The binder covered a largely helical surface of dihydroneopterin aldolase from Desulfurobacteriaceae, together with an adjoining loop. An isoleucine on a helix and a methionine, phenylalanine and tyrosine in the loop offered nonpolar contact, flanked by acidic side chains and several lysines. The binder was a 115-residue nanobody. Every structure and binding outcome described here came from computation, and none from experiment.

Target sequence: MIKRSVFIEGMKLHVKCGVFEEERKLGVQVLIDIRVESTEFVDYQELYELIFKTASEMQFTYLEDLGEILLNKVRKRWNPECIEIKMTKLSVPFQHSFSKAGVNLIWKR

Starting nanobody sequence: QLQLVESGGGLVQAGGSMRLSCAASRNLDFLEMGWHRQAPGKQRELVAKILLRSISYADSVKGRFTISRDNTKNTVYLQMNSLKVEDTAVYYCAAYDYLDEKHYWGQGTQVTVSS

Modelled complex:
Amino acid sequence: MIKRSVFIEGMKLHVKCGVFEEERKLGVQVLIDIRVESTEFVDYQELYELIFKTASEMQFTYLEDLGEILLNKVRKRWNPECIEIKMTKLSVPFQHSFSKAGVNLIWKR
Amino acid sequence: QLQLVESGGGLVQAGGSMRLSCAASRNLDFLEMGWHRQAPGKQRELVAKILLRSISYADSVKGRFTISRDNTKNTVYLQMNSLKVEDTAVYYCAAYDYLDEKHYWGQGTQVTVSS
């Protein structure tokens, strides 16, 4: 059985997200990588637009919450076998020695 | 189809407390639940909202009001403390369903704060 997936990598978005109120008001920059494994055709432009619209209209404390909403929207639209979403925050409000940090959500049917 | 039913409103003296409840006709998964209020002659305004772990409040109620939810009862609460006369309004429960992209409203419950 051939498994097919569509992906977008490095989608840079401005999202209103964070533990601090000013982060939620001003926003932060996030990179989104997504892979959707589906037997249905997945138009990557439609996938991009779904992600962009959702991120633009939501305000969050935690990136995981954006991820959960996105997973369920993609499930509803394409009924896929697998979804992987990685969200990388491009800046954090503390001193660090790592190159990037974020969350990774995986859903399998 | 989502139905929302508010309860718990009434008359309270300034400085007092009151808890509003909003029962939903289904589970709260992926619903952004919230409370809005409309004072006489004013536009409806957001008071508080909750989505998953994310909570936000209007500046005018921060520190005095607390939104919470009980998923086993499909119910959202608004605990209102240190009430002021200017909190007098009809309070509406609202939901936005991110999956169907529709807004739902309750019928409202009157809260009256007397001096």

Numbering is sequential along each chain and follows no antibody scheme. At the start, the nanobody's CDR2 lay against target residues from Phe60 to Ile69, its CDR1 residue Phe30 rested on the helix, and its CDR3 reached target Met58, Lys73 and Lys76. This nanobody was the first working design, meaning the best so far, on which each candidate was built.

## Candidate 1: L51D/L99N

In the prediction, L51D/L99N appeared to compromise binding severely. Binder Leu51 had packed against target Ile69, and binder Leu99 against target Asn72 and Lys73. The variant could not be placed reliably, so its new contacts were unknown. Polar replacements plausibly weakened both patches, and neither was kept.

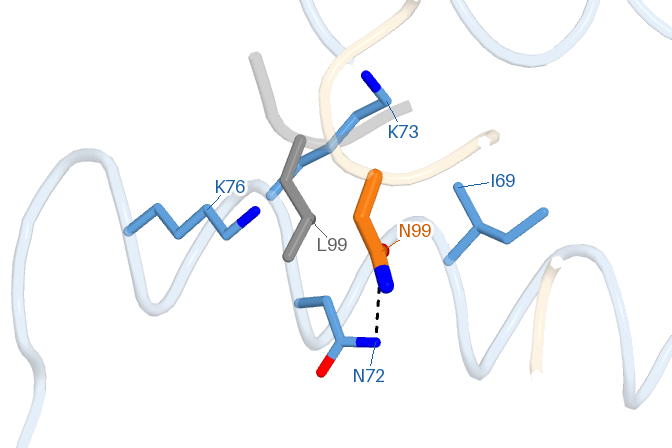
L99N is shown near target Ile69, Asn72, Lys73 and Lys76, with the old side chain gray, the new one orange and target residues blue. Each close-up shows one of several predicted models, with close polar atoms joined by dashes; some don't hold up in repeat predictions, and the text doesn't count them.

## Candidate 2: L51K/S56A

Modelling L51K/S56A suggested much poorer binding, and the pair was dropped. No dependable pose emerged. Binder Ser56 had only grazed target Gln59, so suspicion fell on position 51, where a charge of either sign might suit target Ile69 poorly. Neither charge was tested alone.

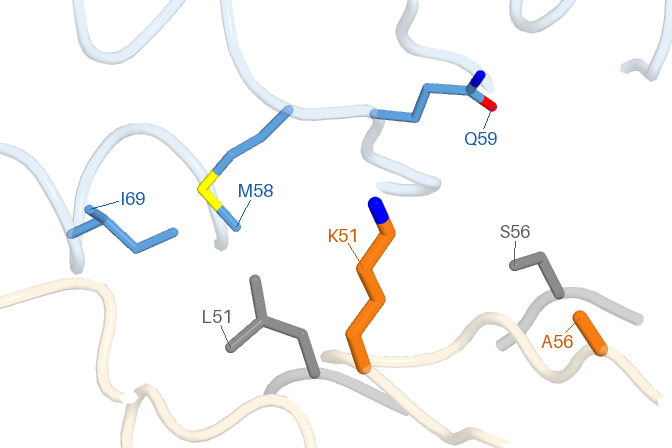
L51K/S56A is shown with target Met58, Gln59 and Ile69.

## Candidate 3: F30N/Y98F

The predicted binding of F30N/Y98F was about equal to that of the working design. Binder Phe30 had packed against target Glu68, Ile69 and Asn72, whereas its replacement hydrogen-bonded to Asn72. Binder Phe98 lost the tyrosine's contact with target Met58 but retained the packing against Ile69 and the backbone hydrogen bond to Lys73. Binder Leu99 also gained packing against target Lys76. The gains and losses may have balanced, and the working design stayed as it was.

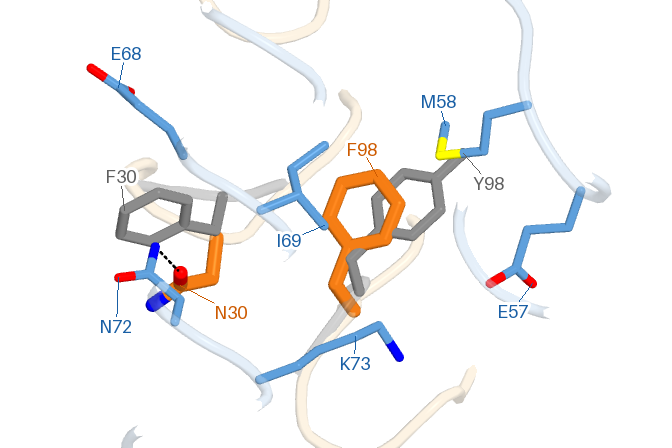
F30N/Y98F is shown with target Met58, Glu68, Ile69, Asn72 and Lys73.

## Candidate 4: R53D/S54K

The R53D/S54K variant was expected to lose a great deal of affinity. Binder Arg53 had formed salt bridges with target Asp65 and Glu68 and leaned on Tyr62. Binder Ser54 had sat against target Phe60, hydrogen-bonding to Asp65 and the Thr61 backbone. The new pose was uncertain, but an aspartate could be repelled by the target's acids, and a lysine could crowd the serine's site. Both were discarded.

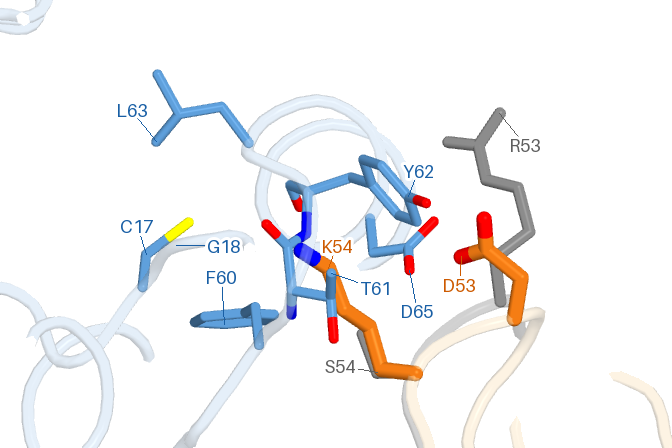
R53D/S54K is laid onto the earlier design's pose, near target Phe60, Thr61, Tyr62 and Asp65.

## Candidate 5: L99F/D100S

Built from the working design, L99F/D100S was predicted to be the weaker binder and was set aside. Binder Leu99 had lain along target Asn72 and Lys73, with a backbone hydrogen bond to Lys76, which binder Asp100 only brushed. A rigid ring may have fitted less well, or the acid may have been missed near the lysines. Without a reliable pose, both ideas remained open.

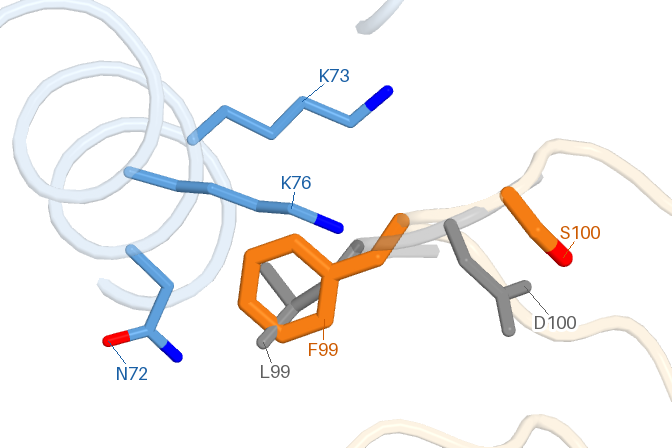
L99F/D100S is shown with target Asn72, Lys73 and Lys76.

## Candidate 6: R53G/Y98L

The computed verdict on R53G/Y98L was that it seemed to hurt binding badly. Glycine removed the side chain that had paired with target Asp65 and Glu68, while leucine replaced the ring that had covered target Met58 and Ile69. Either loss could have mattered, and the variant found no convincing placement. It was not kept.

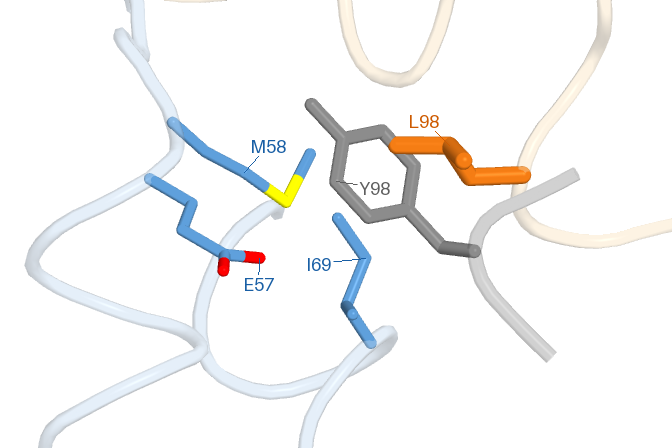
Y98L is shown with target Glu57, Met58 and Ile69.

## Candidate 7: L52R/S54L

As modelled, L52R/S54L appeared to impair binding greatly and was dropped. Binder Leu52 had packed against target Asp65 and Glu68. Arginine might seem a match for those acids, but no trustworthy pose showed such a pairing. Any benefit could also have been masked at binder position 54, where leucine added bulk and removed the hydrogen-bonding hydroxyl.

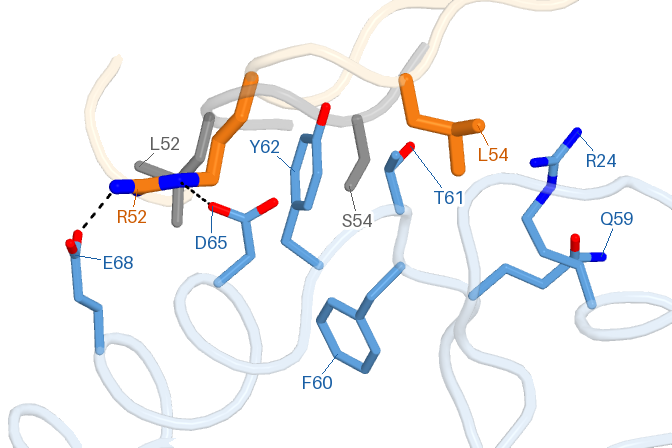
L52R/S54L is shown with target Phe60, Thr61, Tyr62, Asp65 and Glu68.

## Candidate 8: S54Y/Y98Q

Predictions for S54Y/Y98Q suggested far poorer binding, and the working design stood. The new contacts could not be resolved. Tyrosine retained a hydroxyl at binder position 54, but probably held it too far out to reproduce the serine's bond to the target Thr61 backbone. Glutamine at binder position 98 also gave up the aromatic surface facing target Ile69.

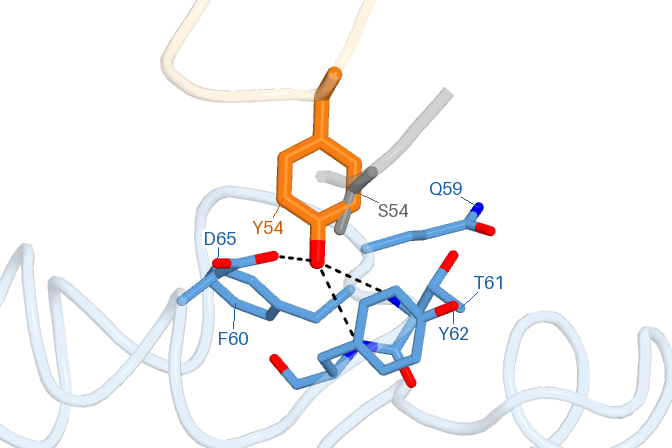
S54Y is shown with target Gln59, Phe60, Thr61, Tyr62 and Asp65.

## Candidate 9: L51S/S54E

The computed binding of L51S/S54E was much worse than that of the working design. No pose was secure enough to interpret. Serine presumably offered target Ile69 less nonpolar surface than binder Leu51 had, and glutamate would have brought a longer, negative side chain close to target Asp65. Neither was carried forward.

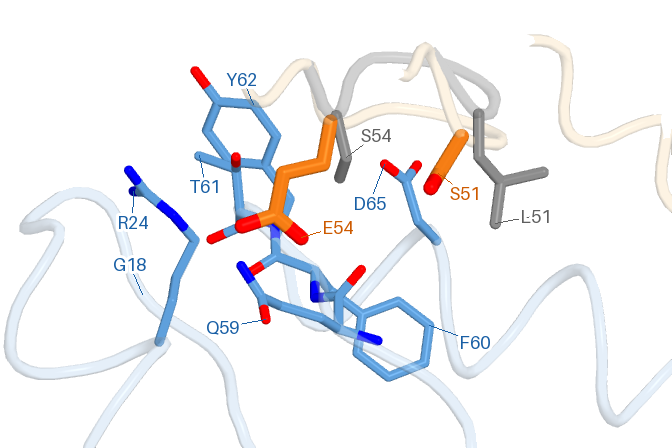
L51S/S54E is laid onto the earlier design's pose, near target Gln59, Phe60, Thr61, Tyr62 and Asp65.

## Candidate 10: S56F/K102E

The S56F/K102E variant was expected to gain affinity. Where binder Ser56 had scarcely reached target Gln59, the phenylalanine packed against Arg24, Gln59 and Phe60. Binder Tyr96 also gained a hydrogen bond to target Glu57. Binder position 102 made no persistent contact before or after.

The added packing was the more visible explanation, although reversing a charge near a lysine-rich surface might have contributed. Both substitutions entered the working design.

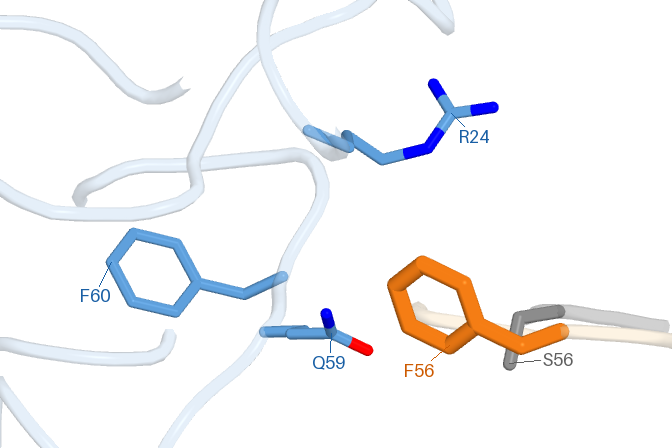
S56F is shown with target Arg24, Gln59 and Phe60.

## Candidate 11: S54K/Y98F

Made from the updated working design, S54K/Y98F was predicted to be by far the weaker binder and was rejected. Binder Ser54 had engaged target Phe60 and Thr61, while binder Tyr98 had by then formed a hydrogen bond to the target Glu57 backbone. The variant had no reliable pose. Since Y98F had been tolerated in candidate 3, the lysine was the likelier cause, though losing the tyrosine hydroxyl could have added to the cost.

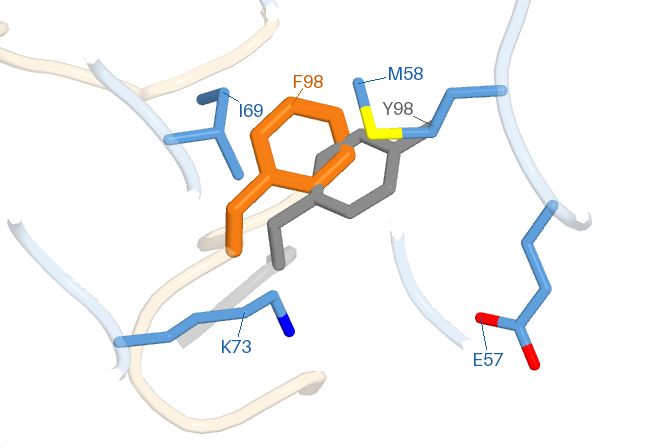
Y98F is shown with target Glu57, Met58, Ile69 and Lys73.

## Candidate 12: S54T/F56L

The computed verdict on S54T/F56L was that it seemed to help binding greatly. Binder Thr54 preserved the serine's packing against target Phe60 and its hydrogen bond to the Thr61 backbone. Binder Leu56 retained target Gln59 but let go of Arg24 and Phe60. Binder Tyr98 gained a hydrogen bond to target Asn72 and packing against Lys73 while leaving Met58. Binder Phe30 and Tyr96 lost their contacts with target Ile69 and Glu57, respectively.

These exchanges did not readily explain so large a gain. Threonine's extra methyl may have improved the fit while preserving the hydroxyl, but neither substitution was isolated. Both were carried into the working design.

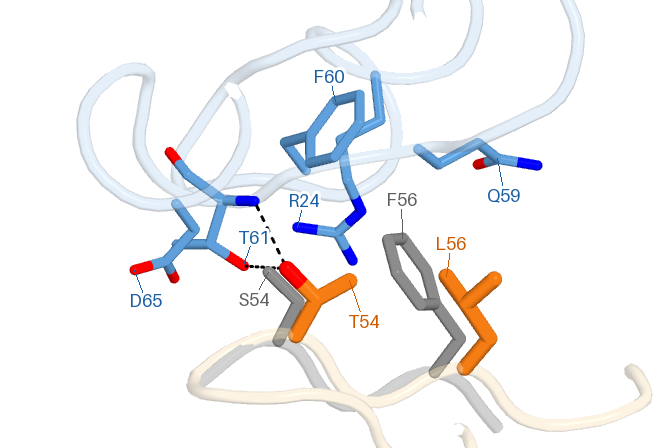
S54T/F56L is shown with target Arg24, Gln59, Phe60, Thr61 and Asp65.

## Candidate 13: L52N/E101M

In the prediction, L52N/E101M appeared to weaken binding sharply, and it was discarded. Binder Leu52 had packed against target Asp65, Glu68 and Ile69, and binder Glu101 had formed salt bridges with target Lys53 and Lys73. The variant could not be positioned with confidence. Losing nonpolar packing, charge pairing or both could have accounted for the decline.

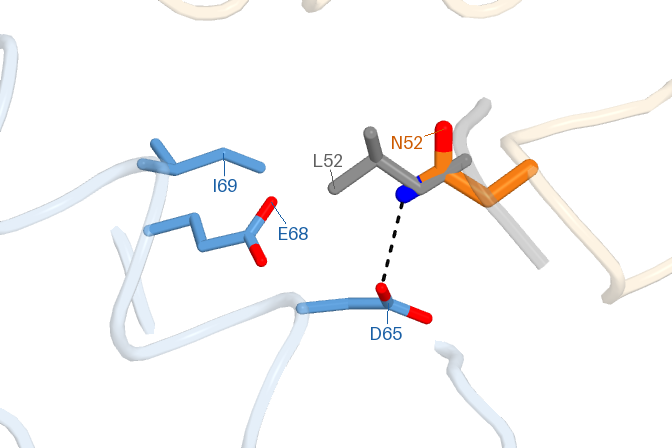
L52N is shown with target Asp65, Glu68 and Ile69.

## Candidate 14: L52N/L56I

Modelling L52N/L56I suggested much poorer binding. Binder Asn52 touched and hydrogen-bonded to target Asp65 but lost the leucine's packing against Glu68 and Ile69. Binder Arg53 lost its backbone hydrogen bond to target Asp65, and binder Tyr98 traded its bond to target Asn72 and packing against Lys73 for contact with Met58.

Binder Ile56 met target Gln59 just as leucine had, which made L52N the likelier source of the loss. A new hydrogen bond apparently could not replace the leucine's broader fit. The pair was not kept.

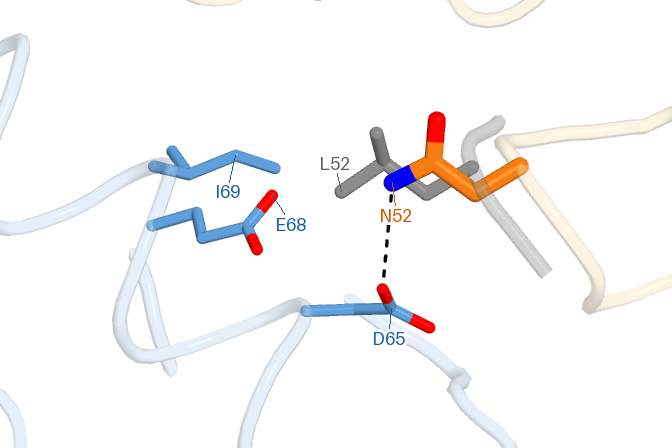
L52N is shown beside target Asp65, Glu68 and Ile69.

## Candidate 15: F30R/T54V

The predicted binding of F30R/T54V fell far below that of the working design, which was retained. No credible pose was obtained. Valine resembles threonine in shape but lacks the hydroxyl that had bonded to the target Thr61 backbone, so the result was consistent with a need for that bond. However, replacing binder Phe30, which had rested on target Asn72, with a long cation could also have been responsible.

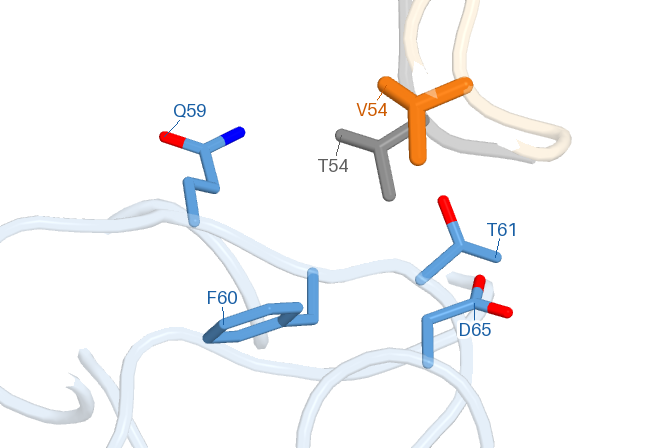
T54V is shown with target Gln59, Phe60, Thr61 and Asp65.

## Candidate 16: Y98S/L99T

The Y98S/L99T variant was expected to lose affinity and was not adopted. Binder Ser98 kept only the backbone hydrogen bond to target Lys73, giving up the tyrosine's packing against Ile69, Asn72 and Lys73 and its bond to Asn72. Binder Thr99 left target Asn72 but packed against Lys73 and Lys76 and hydrogen-bonded to the latter. Elsewhere on the binder, Phe30 and Leu51 gained packing, while Leu52 and Arg53 lost some contact. The surviving bonds and new packing may have partly offset removal of the ring.

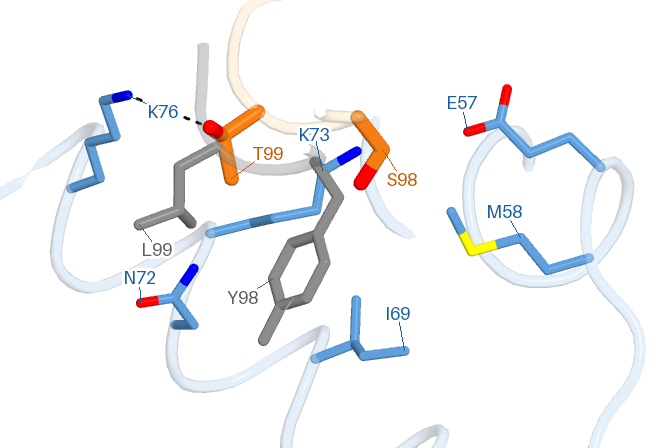
Y98S/L99T is shown with target Met58, Ile69, Asn72, Lys73 and Lys76.

## The resulting design

The best design was candidate 12, which differed from the start by S54T/S56L/K102E. It was predicted to bind far better than the starting nanobody, with moderate confidence in the modelled interface.

Final nanobody sequence: QLQLVESGGGLVQAGGSMRLSCAASRNLDFLEMGWHRQAPGKQRELVAKILLRTILYADSVKGRFTISRDNTKNTVYLQMNSLKVEDTAVYYCAAYDYLDEEHYWGQGTQVTVSS

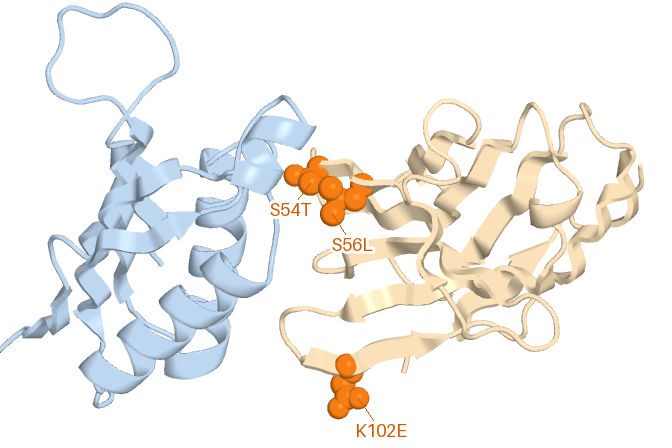
The whole final complex is shown with the target pale blue, the binder pale orange and the side chains changed by S54T/S56L/K102E as orange spheres.

## What the predictions favored

The predictions favored a closely fitted CDR2, although paired substitutions left each positional preference an inference. Binder position 54 did best with a small hydroxyl-bearing residue beside target Phe60 and the Thr61 backbone, threonine in the best design. Binder Leu51 and Leu52 supplied nonpolar packing around target Ile69, and binder Arg53 supplied a positive partner for target Asp65. Both improvements included a hydrophobic residue at binder position 56, against target Gln59.

In CDR3, the favored arrangement was an aromatic ring at 98 and leucine at 99 along the target helix, with acids at 100 and 101 facing target Lys53, Lys73 and Lys76. Binder Glu102 had no demonstrated role of its own, and binder position 30 accepted asparagine alongside Y98F.

The predictions argued against polar or charged replacements for binder Leu51 and Leu52, removal of Arg53, and loss of the ring at 98. The most often repeated warning concerned binder position 54, where every candidate with a bulky side chain or no hydroxyl was predicted to bind far worse.